# Minibinder substitutions against Erysipelothrix xanthine phosphoribosyltransferase

The target was xanthine phosphoribosyltransferase from Erysipelothrix.

Target sequence: MELLKQRIREAGIARTEEILDVSTFFNAQVDARLMQAIGDDFAEHFKDHDFDVFVTVESSGIAPSVFASLAAQKPLVIIKKSQKVMDDPRFVQQASFSFTKGNAYHLTTQLEFIKGKRIILIDDFLAQGSVVTNVETLLHKADATLVATGICISKDYQPGYQKLSAEGKDVYCQVHVTALEPQTNAIHIK

Starting binder: QIKYDEKELEIFEKLLKIYLSRRAGFSSKQASEFQELFQELDKRNPALLEYMLEVVNKYYEENQ

This is the structural model for those sequences.
């Protein structure tokens, strides 16, 4: 997706070989015209997929997902991160771990929003791929199916995209970042 | 009162060992190994996994 590639080249910052900072236009300050283009691109890509709802995980995935929901005219379910195990049958949960924070949480949503549905996950970044795997496990608990995943920015220097592709998962990434060079602020995009 | 077999205990111990051996964060290799073991324990014995997560989160809170 060319507009997103251009914005990353213009305003992205290679903080380290691992960290791409897009805070000025994407995940702390939001450029709504860019988000509209992101949503339109996901809607066009998934137009021939047979699915019922989008899902995303809070927080940074919400903006691109709302715009995808609007453009495709499909509802969006926002999966929450909870520190608590819930003893309430209206909810479904999946144990998950944050490698960046170093703590555990539970992906949490109401069963009725996803039960039996065909689902596309939208998220902002793909790195390790654990979010995709954990969301799929959550959905299976509700007899739902993850039919595809849409990602704005894949960090291809991390294992997630290659692993999911090798498993035969349907993963669409708008931008593939292959390397970061913080000394020169070089951001390598495929 | 969580029941477990020898394999499940082995997975539990490996998860804790990886977690406790991290320094400034998880390497990519550590994260991948942890995630695989996490998924395997969740499949085999979700209750034991939940106990492991409680231990990890208590450690995290005490070392903030």
């Amino acid at each position: 997706m060319e507009l997103l590639k251009q914005r990353i080249r213009e305003a992205g910052i290679a903080r380290t070989e691992e960290i791409l900072d897009v805070s000025t236009f994407f995940n702390a300050q939001v450029d709504a015209r860019l988000m509209q283009a992101i949503g339109d691109d996901f809607a066009e890509h998934f137009k021939d997929h047979d699915f019922d709802v989008f899902v995303t995980v809070e927080s940074s995935g919400i903006a691109p997902s709302v715009f995808a929901s609007l453009a495709a005219q499909k509802p969006l379910v926002i999966i929450k991160k909870s520190q608590k195990v819930m003893d309430d049958p209206r909810f479904v949960q999946q144990a998950s771990f944050s490698f960046t924070k170093g703590n555990a949480y539970h992906l949490t949503t109401q069963l009725e929003f996803i039960k039996g549905k065909r689902i596309i996950l939208i998220d902002d970044f793909l790195a390790q791929g654990s979010v995709v795997t954990n969301v799929e496990t959550l959905l299976h608990k509700a007899d739902a199916t993850l039919v595809a995943t849409g990602i704005c920015i894949s960090k291809d220097y991390q294992p997630g995209y290659q692993k999911l592709s090798a498993e035969g998962k349907d993963v669409y990434c708008q931008v593939h970042v292959t390397a970061l060079e913080p000394q020169t602020n070089a951001i390598h995009i495929k | 009162q969580i029941k477990y077999d020898e394999k499940e205990l082995e997975i539990f111990e490996k998860l804790l060992k990886i977690y406790l051996s991290r320094r400034a964060g998880f390497s990519s290799k550590q994260a991948s190994e942890f995630q695989e073991l996490f998924q395997e324990l969740d499949k085999r014995n979700p209750a034991l996994l939940e106990y492991m997560l409680e231990v990890v989160n208590k450690y995290y809170e005490e070392n903030q």

All structures and outcomes here were computed predictions, and none was measured in a laboratory.

## 1. Phe34 to Tyr

Following Phe34 to Tyr, the target was predicted to be bound far worse than by the running best, the starting design. In the binder's second helix, Phe34 had rested against target Phe97 and Phe99. The variant could not be placed reliably, suggesting that this aromatic cluster had no room or polar partner for an added hydroxyl.

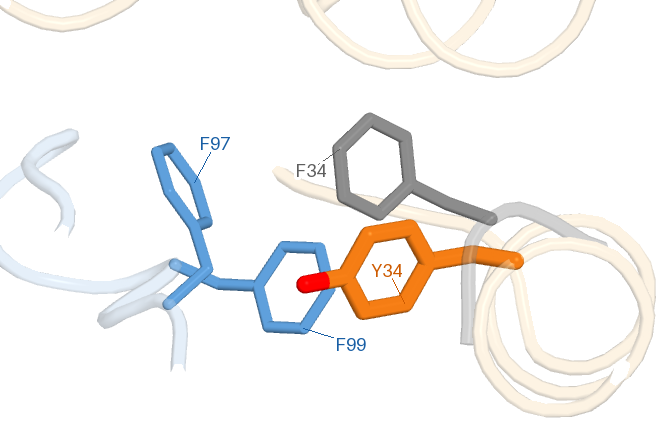
Phe34 to Tyr beside target Phe97 and Phe99, with the old side chain gray, the new one orange and target residues blue. Only one of the repeated predictions is pictured each time, with dashes for its possible hydrogen bonds; the text goes by what most predictions agree on, which may be fewer bonds.

## 2. Asn57 to Thr, Tyr60 to Leu

The predicted consequence of Asn57 to Thr and Tyr60 to Leu was greatly weakened binding. In the binder's third helix, Asn57 had hydrogen-bonded to the backbone of target Ala104, which the shorter threonine only grazed. Leu60 kept the tyrosine's contact with target Asn103 but lost Gly102. Either loss could have loosened this helix's hold.

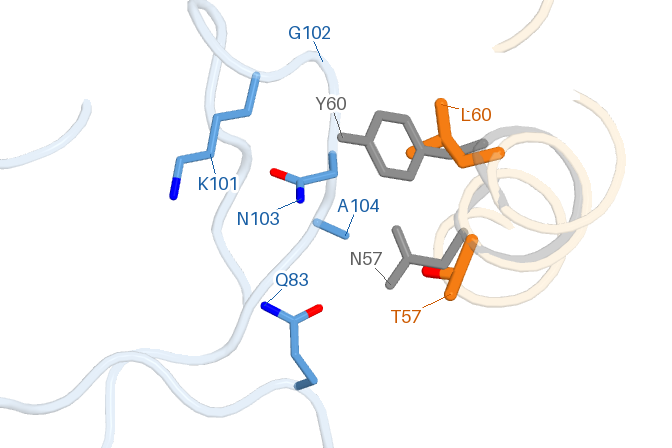
Tyr60 to Leu and Asn57 to Thr near target Gly102, Asn103 and Ala104.

## 3. Ser28 to His, Phe34 to Leu, Asp42 to Asn

Carrying Ser28 to His, Phe34 to Leu and Asp42 to Asn, the binder formed a far weaker modelled interaction than the running best. Ser28 and Asp42 had anchored the second helix through hydrogen bonds to target Gln128 and Gln94, respectively, with the Phe34 ring between them. No dependable arrangement emerged, so the three effects could not be separated.

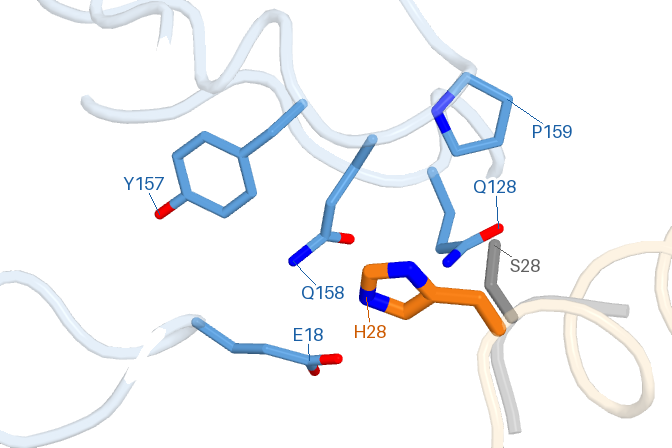
Ser28 to His near target Gln128, Gln158 and Pro159.

## 4. Phe34 to Ile, Phe38 to Ile, Asp42 to Ser

After Phe34 to Ile, Phe38 to Ile and Asp42 to Ser, the predicted affinity was much lower. Binder Phe38 had lain across target Ala95, Ser96 and Phe97, next to Phe34. The variant's position was uncertain. Branched isoleucines probably covered this strand less well than flat rings, and serine may have fallen short of target Gln94.

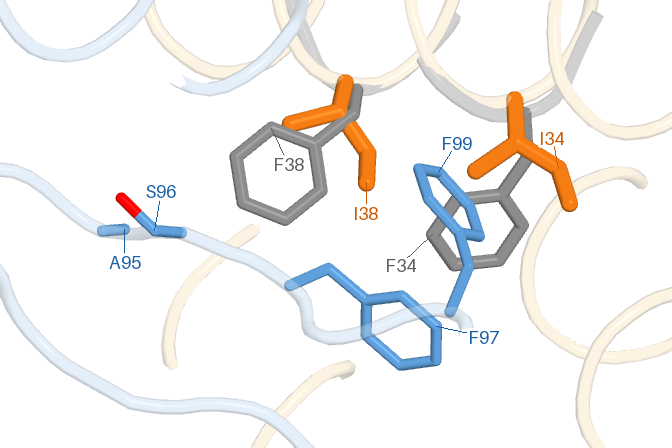
Phe38 to Ile and Phe34 to Ile, laid onto the earlier design's pose, beside target Ala95, Ser96, Phe97 and Phe99.

## 5. Ser28 to Leu, Tyr60 to Asp

In the variant with Ser28 to Leu and Tyr60 to Asp, computed recognition of the target was far poorer than in the running best. No convincing complex was found. Leucine could not reproduce the serine's hydrogen bond to target Gln128, while aspartate offered no ring to cover target Gly102 and Asn103.

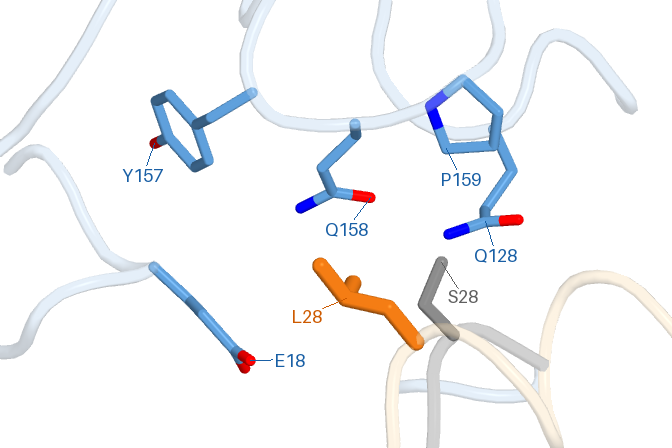
Ser28 to Leu near target Gln128, Gln158 and Pro159.

## 6. Leu53 to Trp

For Leu53 to Trp, the model expected binding to fall sharply. Leu53, in the binder's third helix, had sat against the small target residue Ala104. The variant lacked a reliable placement, perhaps because the bulky indole disturbed a close fit with that strand.

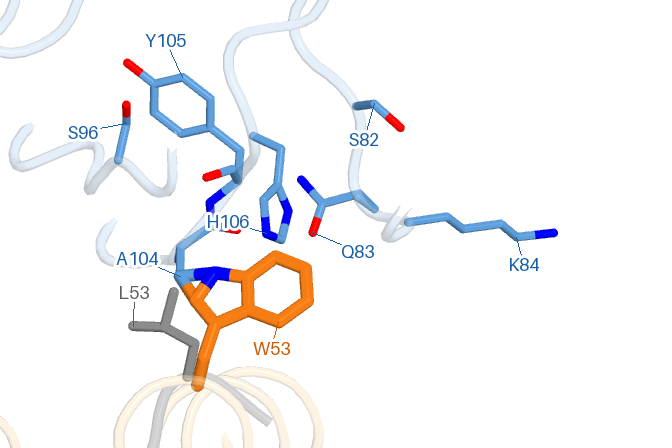
Leu53 to Trp near target Ala104, Tyr105 and His106.

## 7. Val55 to Ile, Tyr60 to His

Following Val55 to Ile and Tyr60 to His, the target was predicted to be bound better than by the running best, and both substitutions were carried forward. His60 retained contact with target Asn103 and added a hydrogen bond to the backbone of target Lys101. A compact polar ring plausibly suited this exposed backbone. Binder position 55 had no persistent target contact either way, although an indirect contribution remained possible.

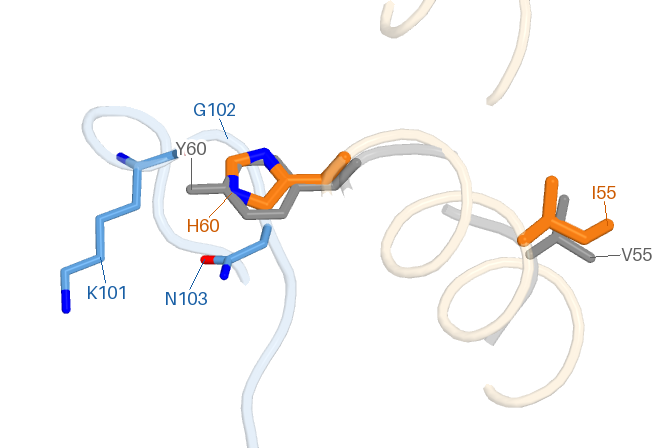
Tyr60 to His and Val55 to Ile, shown with target Lys101, Gly102 and Asn103.

## 8. Glu13 to Asp, Glu36 to Asp, Asn63 to His

The predicted consequence of Glu13 to Asp, Glu36 to Asp and Asn63 to His was strengthened binding, making this the running best. In the binder's second helix, Asp36 formed a salt bridge with target Lys163, whereas the longer, more flexible glutamate had made no lasting contact. Binder positions 13 and 63 engaged the target neither before nor after. The bridge was the likeliest explanation, though it was not tested alone.

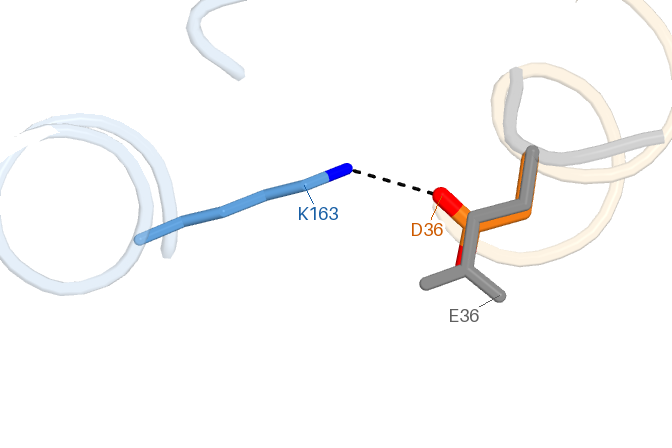
Glu36 to Asp beside target Lys163.

## 9. Glu50 to Ser

Carrying Glu50 to Ser, the binder formed a weaker modelled interaction than the running best. From the third helix, Glu50 had leaned on target His106 and hydrogen-bonded to it. Serine made no consistent target contact and was probably too short to span the gap.

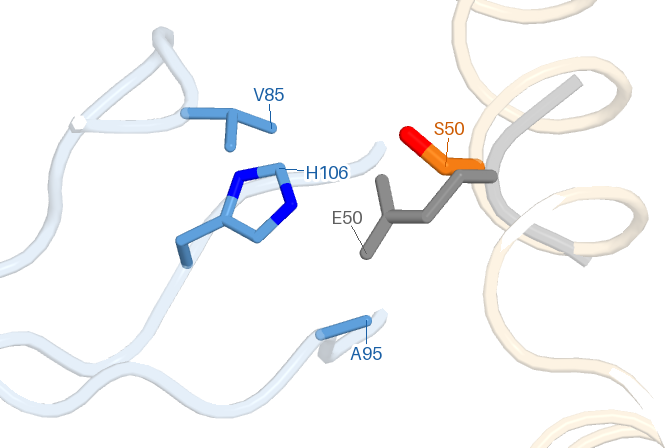
Glu50 to Ser near target Val85, Ala95 and His106.

## 10. Tyr19 to Phe, Phe26 to Pro, Leu53 to Tyr

After Tyr19 to Phe, Phe26 to Pro and Leu53 to Tyr, the predicted affinity was much lower. In the binder's first helix, Phe19 still touched target Phe97 but lacked the hydroxyl that had bonded to the backbone of target Gly102. In the following loop, Pro26 kept target Phe99 but lost Phe97.

Tyr53 spread across target Ala95, Ala104, Tyr105 and His106, with hydrogen bonds to the Ser96 and Tyr105 backbones. Elsewhere, contacts shifted, and binder Ser28 lost its bond to target Gln128. The added contacts apparently did not offset the losses.

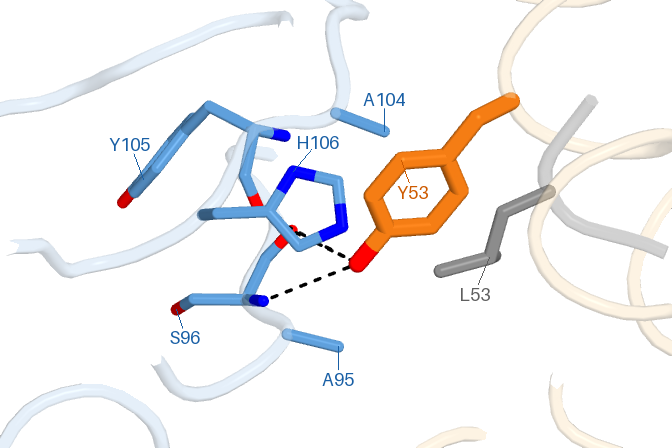
Leu53 to Tyr among target Ala95, Ser96, Ala104, Tyr105 and His106.

## 11. Leu49 to Lys, Glu50 to Asp, Asn57 to Lys

In the variant with Leu49 to Lys, Glu50 to Asp and Asn57 to Lys, computed recognition was far poorer than in the running best. Binder Leu49 had only brushed target Ala95, but Glu50 and Asn57 had tied the third helix to target His106 and Ala104. The variant could not be positioned with confidence, possibly because shortening the acid and replacing the amide disrupted both hydrogen bonds.

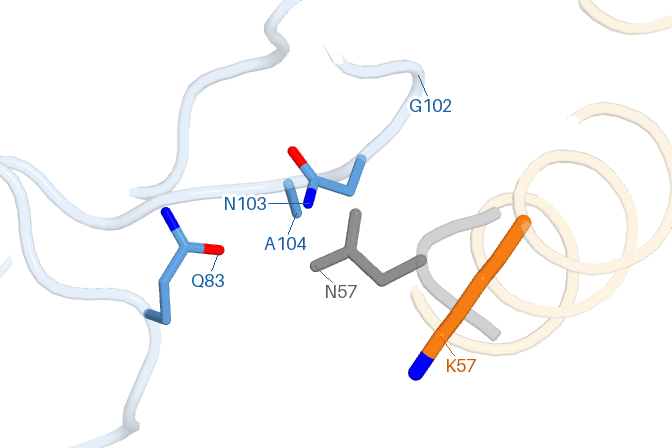
Asn57 to Lys near target Gly102, Asn103 and Ala104.

## 12. Arg22 to Lys, Phe34 to Val, Gln35 to Met

For Arg22 to Lys, Phe34 to Val and Gln35 to Met, the model expected binding to fall steeply. Arg22, in a binder loop, had only skimmed target Gly102. Valine removed the ring facing target Phe97 and Phe99, and methionine lacked the amide through which Gln35 had bonded to target Asn134. With no trustworthy complex, the cause remained uncertain.

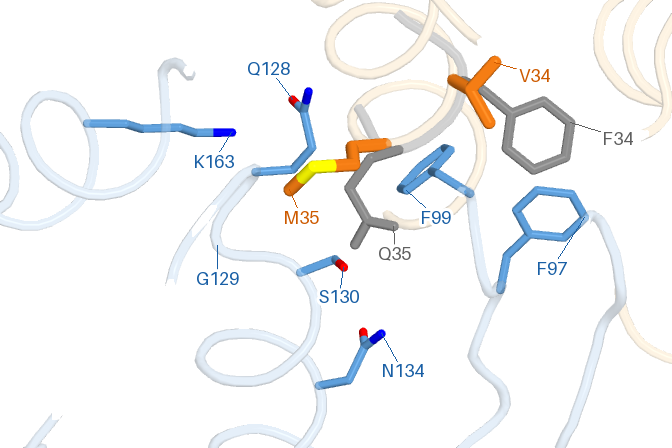
Gln35 to Met and Phe34 to Val near target Phe97, Phe99, Ser130 and Asn134.

## 13. Phe34 to Leu, Leu49 to Phe, Leu53 to Met

Following Phe34 to Leu, Leu49 to Phe and Leu53 to Met, the target was predicted to be bound far worse than by the running best. Phe49 settled against target Ala95, and Met53 reached beyond Ala104 to Ala95, Tyr105 and His106. However, Leu34 lost target Phe97, binder Phe38 lost Ala95 and Ser96, and binder Gln35 lost its bond to Asn134. Broader packing by the third helix seemed unable to compensate for a loosened second helix.

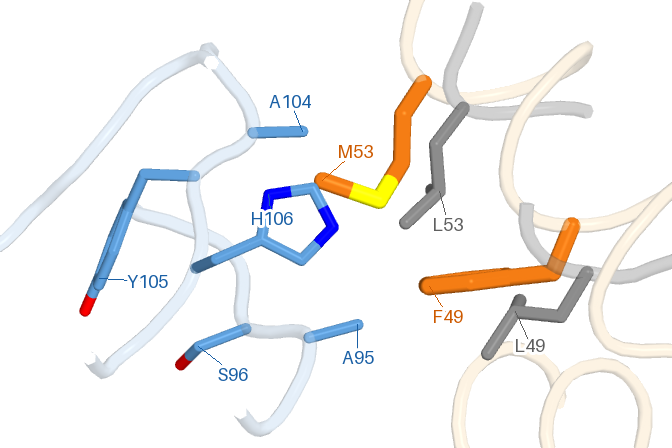
Leu53 to Met and Leu49 to Phe near target Ala95, Ala104, Tyr105 and His106.

## 14. Gln35 to Asp

The predicted consequence of Gln35 to Asp was strengthened binding, and this variant became the running best. Asp35 stayed against target Ser130 and exchanged the hydrogen bond to Asn134 for a salt bridge with Lys163. Binder Gln39 took over the bond to Asn134. The gain probably came from adding a charge pair while keeping that asparagine partnered.

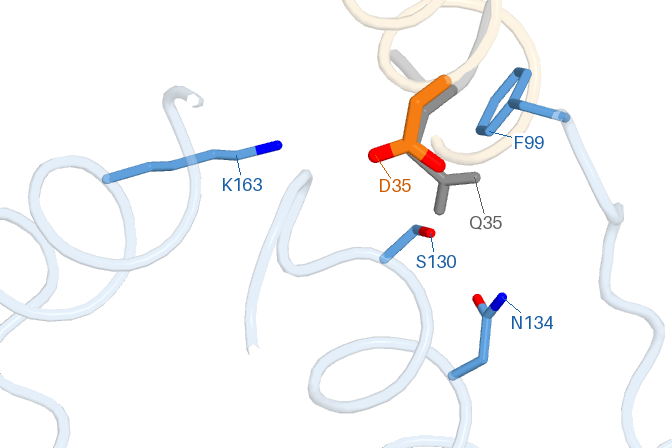
Gln35 to Asp near target Ser130, Asn134 and Lys163.

## 15. Leu53 to Trp

Carrying Leu53 to Trp, now on the updated design, the binder formed a far weaker modelled interaction than the running best. Tryptophan touched target Ala104 just as leucine had, so the contacts did not explain the drop.

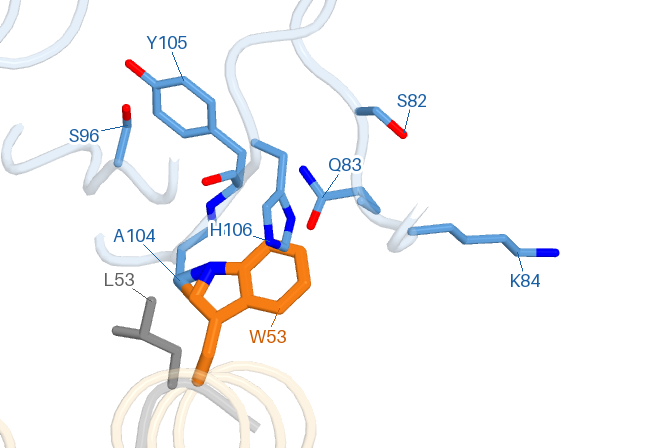
Leu53 to Trp beside target Ala104, Tyr105 and His106.

## The final design and what the target favors

The best design was variant 14, which combined Glu13 to Asp, Gln35 to Asp, Glu36 to Asp, Val55 to Ile, Tyr60 to His and Asn63 to His.

Final binder: QIKYDEKELEIFDKLLKIYLSRRAGFSSKQASEFDDLFQELDKRNPALLEYMLEIVNKYHEEHQ

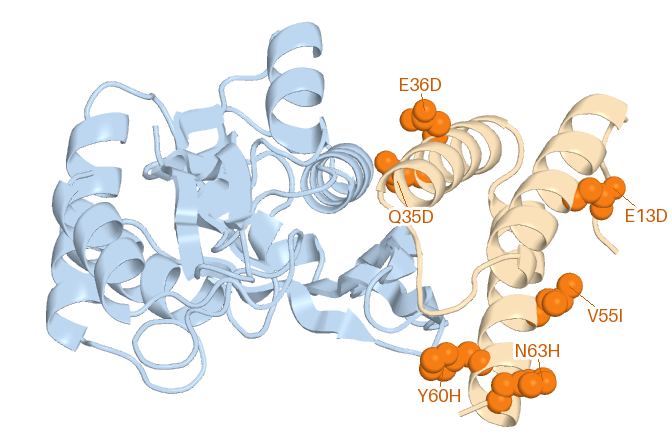
The whole final complex, with the target pale blue, the binder pale orange and side chains that differ from the start as orange spheres.

Its interface was modelled confidently, and its predicted binding was far better than that of the start. In this complex, binder Ser28 hydrogen-bonded to target Gln158 rather than Gln128, and His60 to the backbone of Gly102 rather than Lys101.

The predictions favored an aromatic core of binder Tyr19, Phe26, Phe34 and Phe38 around target Phe97 and Phe99. Beside it, they favored short acids at binder positions 35 and 36 facing target Lys163, with Gln39 partnering Asn134. The best design also kept polar anchors of suitable reach: Ser28, Asp42 to target Gln94, Glu50 to His106, and Asn57 and His60 to the target backbone.

The predictions argued against shortening Glu50, replacing Phe34 even with tyrosine, or exchanging Leu53 for tryptophan. Tyrosine and methionine at position 53 added contacts but appeared only in combinations with much weaker predicted binding, so leucine remained the best-supported partner for target Ala104.